The target was a bacterial antibiotic biosynthesis monooxygenase: MSEQKVDVVAHLNAKPGCEDQLRRVLESFVGPTRQEDGCIRYDLFVDLDHPNRFTFIEEWASRNALEKHGQSAHIQEGRKHFPDLLGDPAWVQVAVRIL

The starting binder was a nanobody (VHH): QVQLQESGGGLVQAGGSLRLSCAASGQTLSVTGMGWFRQAPGKEREFVALINLYFDLPYYADSVQGRFTISRDNAETTVYLQMNSLKPEDTAVYYCAAFSGKGLGEPSGVSYWGQGTQVTVSS

This is the structural model for those sequences.
């Protein structure tokens, strides 16, 4: 019938001293990502108590839209900075809404 | 369901190299991380390496940093562990692990395990 929507929660933590640099890279994803076909939601958050902890909350119209997002030029370019900026392993969950 | 198939284990002299591979099959979209744990006799499983498949980012345990390299095949959900400068203390059963959520890098966070492959490093 219709393609199944998917939701993503992604957590990224900056190394000590890299909080501002990581924030700028992550912010640069938001505008271009929101223009991608199939992007329903793409919001960036910082933890209430920990300024080095960032979260994306995303919604995509289909699995294919999410896959194309991961291969987009702006994401590929921004990821080049992550080895220097991330301290802890990034944590990602891909899910479907049930309520 | 996701199935993991390891290969590449074996016997090697200290200072040598091995390359492990792990292929994931089944419903792999939800697999957002893959990696390796190891278990020596009488010890708990310990983290070795993982790669975040969403961000294409590798992470390593301190004991293997600079000696081991994890990589992935972009066309398939397959990860490799290149193990260089092997030491007798690297002897263990190596388990491929797949992650679908939180707990990345922790045994309790693993959603799917492989059957394990033996790596033995002789002195």
């Amino acid at each position: 019938m219709s393609e199944q929507k998917v939701d993503v929660v992604a957590h990224l933590n900056a190394k000590p001293g890299c909080e501002d640099q990581l924030r700028r890279v992550l912010e640069s994803f938001v505008g271009p990502t929101r223009q991608e076909d199939g992007c329903i939601r793409y919001d960036l958050f910082v933890d209430l108590d920990h300024p080095n902890r960032f979260t994306f909350i995303e919604e995509w119209a289909s699995r294919n839209a999410l896959e194309k997002h991961g291969q987009s030029a702006h994401i590929q370019e921004g990821r080049k900075h992550f080895p220097d900026l991330l301290g802890d392993p990034a944590w990602v969950q891909v899910a479907v809404r049930i309520l | 369901q996701v199935q993991l198939q390891e290969s590449g284990g074996g016997l090697v002299q200290a200072g040598g190299s091995l390359r492990l591979s792990c292929a994931a099959s089944g419903q792999t979209l939800s697999v957002t991380g893959m990696g390796w744990f190891r278990q020596a006799p009488g010890k708990e499983r310990e983290f070795v390496a993982l790669i975040n498949l969403y961000f294409d980012l590798p992470y390593y345990a301190d004991s293997v940093q600079g000696r081991f390299t994890i990589s992935r095949d972009n066309a398939e959900t397959t990860v490799y562990l290149q193990m260089n400068s092997l030491k007798p203390e690297d002897t263990a059963v190596y388990y491929c692990a797949a992650f679908s959520g939180k707990g990345l890098g922790e045994p309790s966070g693993v959603s799917y395990w492989g059957q394990g492959t033996q790596v033995t490093v002789s002195s």

The site combined target strands, helices and a loop spanning Leu86 to Trp91. The nanobody met it mainly through CDR2, with additional contacts from CDR1 and CDR3. Residues are numbered sequentially along each chain, not by an antibody scheme, and all mutations were in the binder. Every structure and outcome described here was computed, and none was measured.

The first candidate, p.Tyr54Glu, replaced a CDR2 tyrosine that lay against target Val8, Leu66 and Val92 and hydrogen-bonded to target Glu58 and, through a backbone interaction, Arg79. The calculation disfavored it relative to the starting design. No reliable pose emerged, plausibly because glutamate removed the ring and brought a negative charge near Glu58.

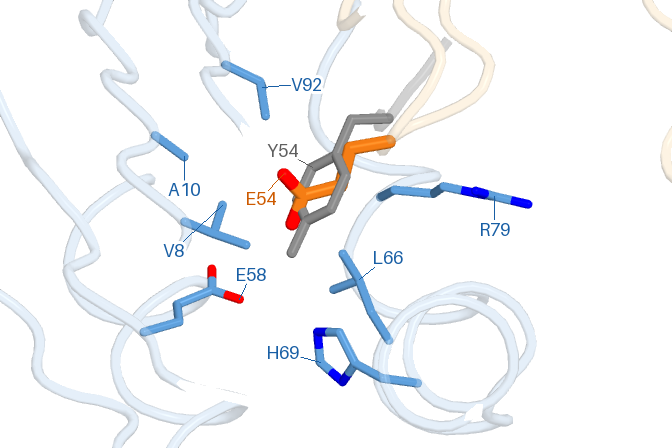
The p.Tyr54Glu mutation, with the old side chain gray, the new one orange and target residues, including Val8, Glu58 and Leu66, blue. In every panel, a dashed line is a polar contact in that particular model; the text follows the consensus of the predictions, so the two can differ.

In p.Leu29Trp/p.Thr32Trp/p.Phe55Gln/p.Lys102Phe, binder Leu29, Thr32 and Lys102 had touched target Arg63, Val92 and Trp91, respectively, while Phe55 had sat among target Ala10, Leu12, Phe82, Ala90 and Val92. The set was predicted to weaken binding. The binder could not be placed with confidence; polar glutamine may have suited the hydrophobic pocket poorly, but its effect was not isolated.

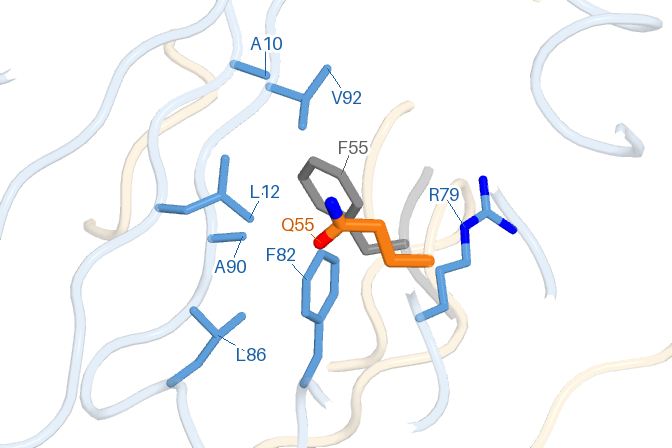
The p.Phe55Gln mutation, superimposed on the earlier pose, with target Ala10, Leu12 and Phe82.

The CDR1 mutation p.Thr32Ser trimmed a residue that rested on target Val92 and hydrogen-bonded to its backbone. The modelled interface deteriorated, and the pose became uncertain. Since serine keeps the hydroxyl, threonine's methyl group probably supplied packing or oriented that bond.

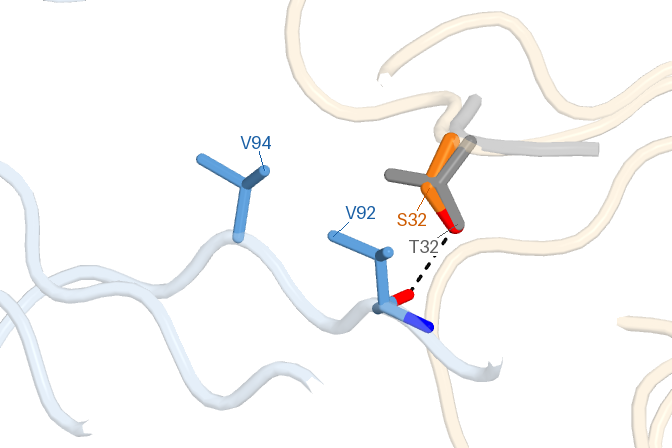
The p.Thr32Ser mutation beside target Val92 and Val94.

Next, p.Phe55Trp enlarged the CDR2 ring in the pocket around target Leu12 and Phe82. It was favored by the calculation and became the current lead. Tryptophan kept those contacts and reached target Phe29 and Ile75, suggesting that it filled the pocket more completely. Binder Asp56 gained a salt bridge to target Arg79 and binder Leu104 met target Trp91, although Tyr54 lost its bond to Arg79.

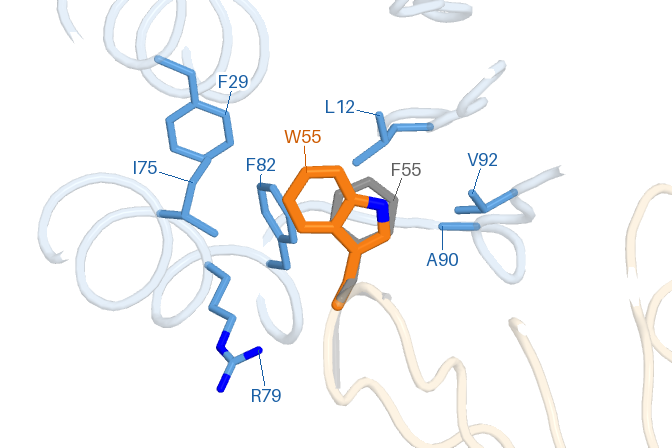
The p.Phe55Trp mutation among target Leu12, Phe29, Ile75 and Phe82.

The candidate p.Tyr54Trp/p.Leu57Phe/p.Tyr59Ile/p.Ser100Arg altered the partner of target Glu58 along with other contacts. Leu57 had touched target Phe82 and Pro83, Tyr59 had engaged target Pro89 and the Ala90 backbone, and Ser100 had grazed target Val92 and Gln93. Predicted binding fell far below that of the current lead. No dependable pose was found, so crowding by the larger rings and loss of the tyrosine hydrogen bonds remained conjectures.

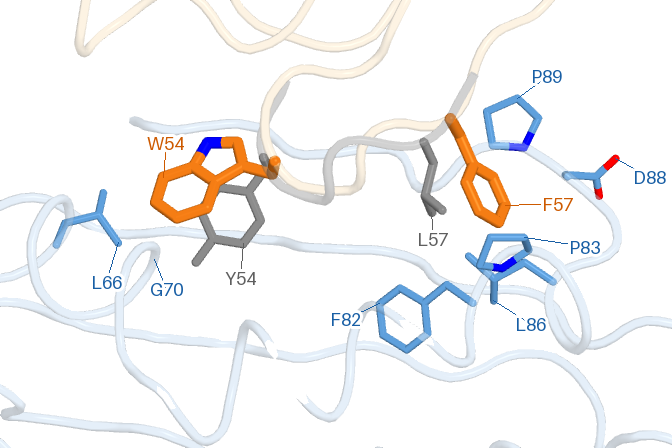
The p.Tyr54Trp/p.Leu57Phe mutations with target Leu66, Phe82 and Pro83.

With p.Gln27Lys/p.Ser30Met/p.Trp55Val/p.Leu104Trp, the pocket tryptophan changed alongside Leu104, which lay on target Pro89 and Trp91. In CDR1, Gln27 had no stable partner and Ser30 only brushed target Val94. The calculation strongly disfavored the combination and gave no convincing placement. Valine was probably too small for the pocket, though the other mutations may have contributed.

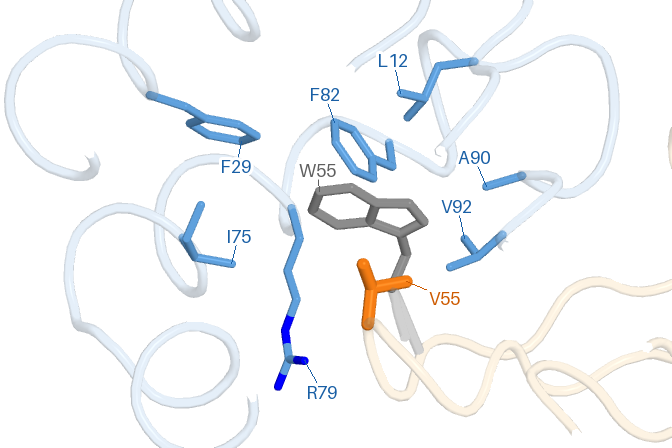
The p.Trp55Val mutation with target Leu12, Phe29 and Phe82.

On its own, p.Tyr54Thr removed the ring that touched target Val8, Leu66 and Val92 and presented a hydroxyl to Glu58. It was predicted to weaken binding greatly, leaving the pose unresolved. Threonine also has a hydroxyl, but presumably lacked the reach and packing surface of tyrosine.

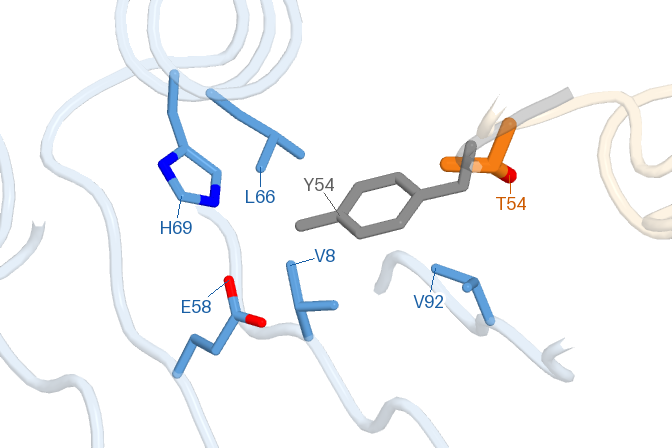
The p.Tyr54Thr mutation with target Val8, Glu58 and Leu66.

Before p.Leu29Phe/p.Lys102Arg/p.Leu104Gly/p.Gly105Leu, binder Leu29 touched target Arg63; in CDR3, Lys102 touched target Trp91, Leu104 touched Pro89 and Trp91, and Gly105 had no lasting contact. The modelled interface improved greatly, making this the current lead. Binder Phe29 spanned target Arg63, Glu67 and Val94, Arg102 hydrogen-bonded to target His11, and Leu105 took over contact with Pro89 as Gly104 merely skimmed Trp91. Binder Leu50 and Phe99 also gained packing on Pro89 and Trp91, respectively, while Tyr59 lost its bond to target Ala90. Broader coverage probably explained the gain, but no single mutation could be credited.

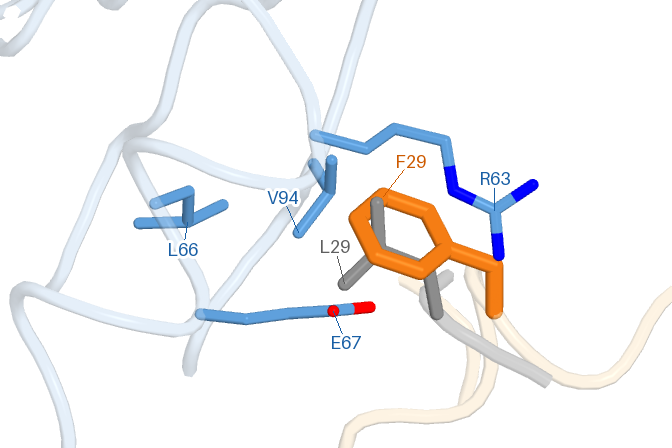
The p.Leu29Phe mutation against target Arg63, Glu67 and Val94.

In CDR2, p.Pro58Thr changed a residue with no persistent target contact. This candidate was disfavored by the calculation. Threonine likewise found no partner, and although binder Arg102 gained target Trp91, Phe99 and Leu105 lost their contacts with the target loop. Proline may have helped indirectly by restraining the binder's backbone.

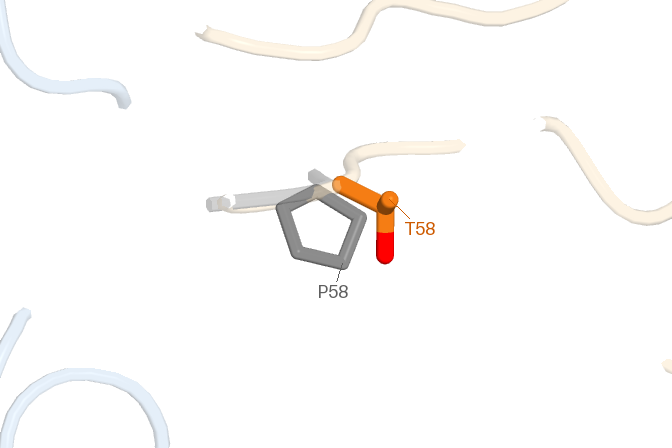
The p.Pro58Thr mutation, with no target residue near enough to show.

The candidate p.Thr32Pro/p.Tyr54Ile/p.Trp55Ser/p.Gly104Asn replaced the hydrogen-bond partners of target Val92 and Glu58, the pocket tryptophan and a glycine at the edge of target Trp91. Binding was predicted to weaken sharply, and no trustworthy pose remained. Losing both aromatic side chains was a likely cause, although proline might also have distorted CDR1.

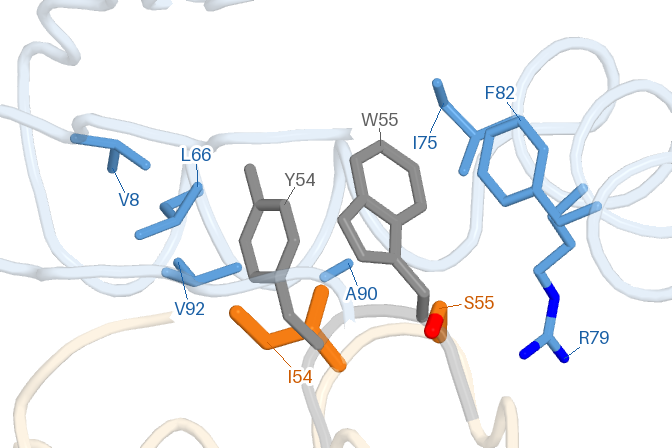
The p.Tyr54Ile/p.Trp55Ser mutations, overlaid on the earlier pose, with target Leu66, Phe82 and Val92.

Within CDR3, p.Phe99Gly/p.Gly104Leu/p.Leu105Arg/p.Ser111Ala changed Phe99 on target Trp91, Gly104 just beside that ring, Leu105 on target Pro89, and the unengaged Ser111. The modelled interface deteriorated markedly. Arg105 still reached Pro89, but the other new residues made no steady contact. Lost aromatic packing or an altered loop shape may have outweighed the restored bond from binder Tyr59 to target Ala90 and a new contact from Arg102 to Trp91.

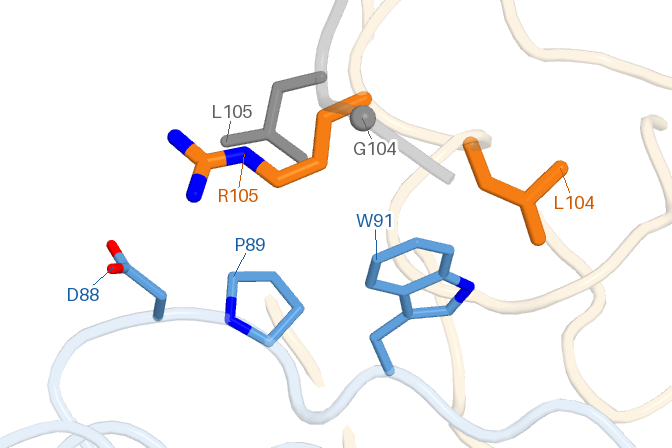
The p.Gly104Leu/p.Leu105Arg mutations near target Asp88, Pro89 and Trp91.

A methyl group was added by p.Gly103Ala, where glycine had lightly touched target Trp91. The calculation disfavored it. Alanine's contact was equally marginal, while Trp91 lost binder Phe99 and gained Arg102. This suggested that a side chain here disturbed the arrangement of CDR3.

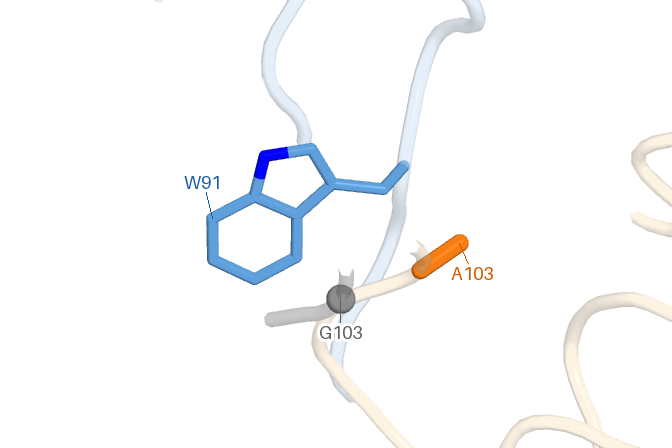
The p.Gly103Ala mutation beside target Trp91.

The mutation p.Asn52Ile removed a CDR2 side chain that hydrogen-bonded to the backbone of target Ala90. It was predicted to strengthen binding and was carried into the current lead. Isoleucine packed against target Ala90 and Trp91. Nonpolar contact was apparently worth more here than the hydrogen bond, perhaps because burying an amide requires stripping away its water.

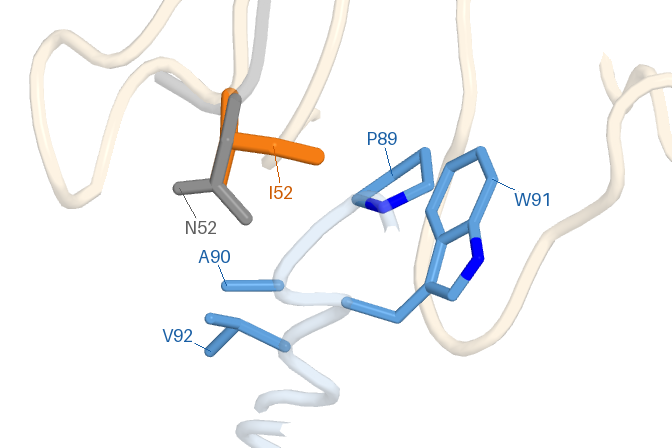
The p.Asn52Ile mutation with target Pro89, Ala90, Trp91 and Val92.

In p.Trp55Leu/p.Tyr59Gly/p.Arg102Glu/p.Gly103Leu, the old residues had, respectively, filled the pocket, covered target Asp88 and Pro89, touched target His11 and grazed target Trp91. The candidate was heavily disfavored by the calculation. Its pose was indeterminate; reduced packing, charge reversal and loop strain could all have played a part.

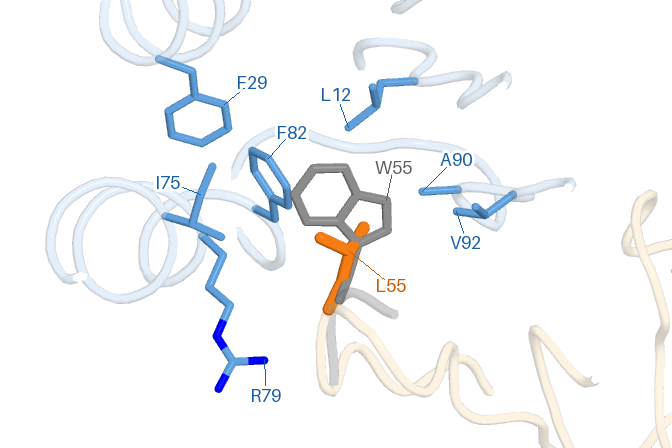
The p.Trp55Leu mutation, placed on the earlier pose, with target Leu12, Phe29 and Phe82.

With p.Gly103Asp, a charge was introduced at the glycine bordering target Trp91. The modelled interface deteriorated severely. Aspartate held no stable contact, binder Leu50 and Ile52 lost Trp91, and Trp55 lost target Ala90. As with alanine, a side chain probably disrupted the loop, and the charge may have added to the cost.

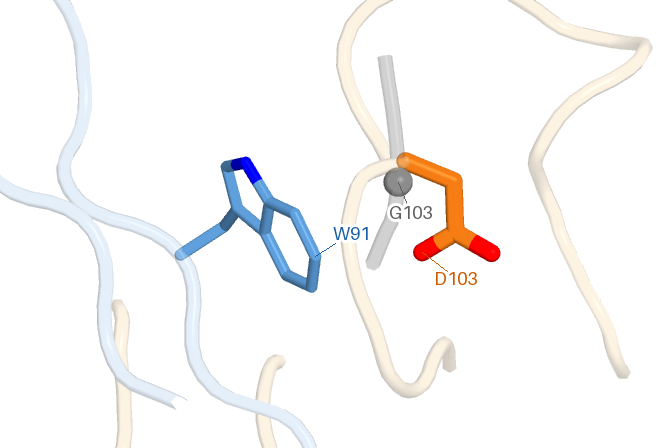
The p.Gly103Asp mutation near target Trp91.

The candidate p.Phe99Leu exchanged an aromatic contact with target Trp91 for an aliphatic side chain. Weaker binding was predicted. Leucine still touched Trp91, as Leu105 now did, and binder Tyr54 and Tyr59 gained hydrogen bonds to target His69 and Ala90, respectively. These contacts did not explain the result.

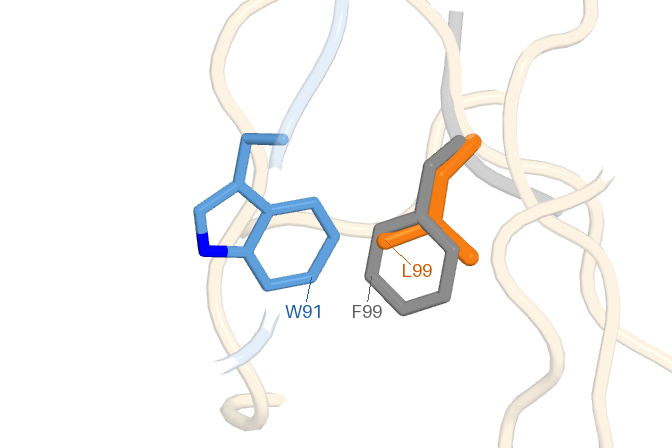
The p.Phe99Leu mutation against target Trp91.

The best design overall carried p.Leu29Phe/p.Asn52Ile/p.Phe55Trp/p.Lys102Arg/p.Leu104Gly/p.Gly105Leu. It had a confidently modelled interface and was strongly favored over the start by the calculation.

Its sequence was: QVQLQESGGGLVQAGGSLRLSCAASGQTFSVTGMGWFRQAPGKEREFVALIILYWDLPYYADSVQGRFTISRDNAETTVYLQMNSLKPEDTAVYYCAAFSGRGGLEPSGVSYWGQGTQVTVSS

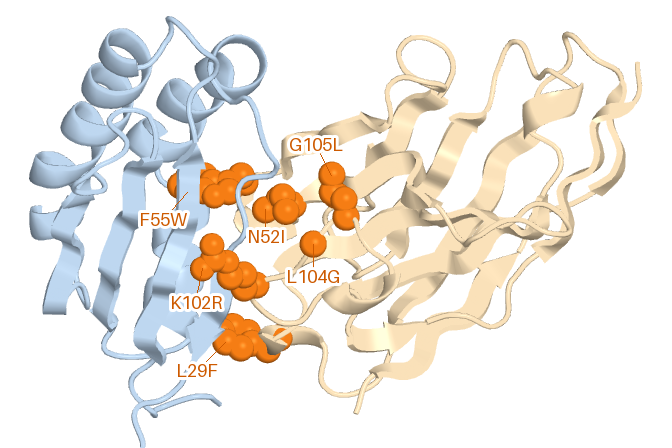
The final complex, with the target pale blue, the binder pale orange and side chains that differ from the start as orange spheres.

For this target, the predictions favored an aromatic core in CDR2: tyrosine at 54, combining packing with a hydrogen bond to target Glu58, and tryptophan at 55, in the pocket lined by target Leu12, Phe29 and Phe82. They also preferred hydrophobic isoleucine at 52 and phenylalanine at 99 against target Trp91, and threonine at 32 against target Val92. Binder Phe29, Arg102, Gly104 and Leu105 were supported only as a group. Binder Asp56 paired with target Arg79, and Leu57 and Tyr59 added packing, but none of these was tested alone.

The calculations argued against shortening or charging position 54 and, from combined mutations only, against smaller residues at 55. They also favored keeping binder Pro58 and Gly103, which made little or no contact themselves but probably shaped the loops that did.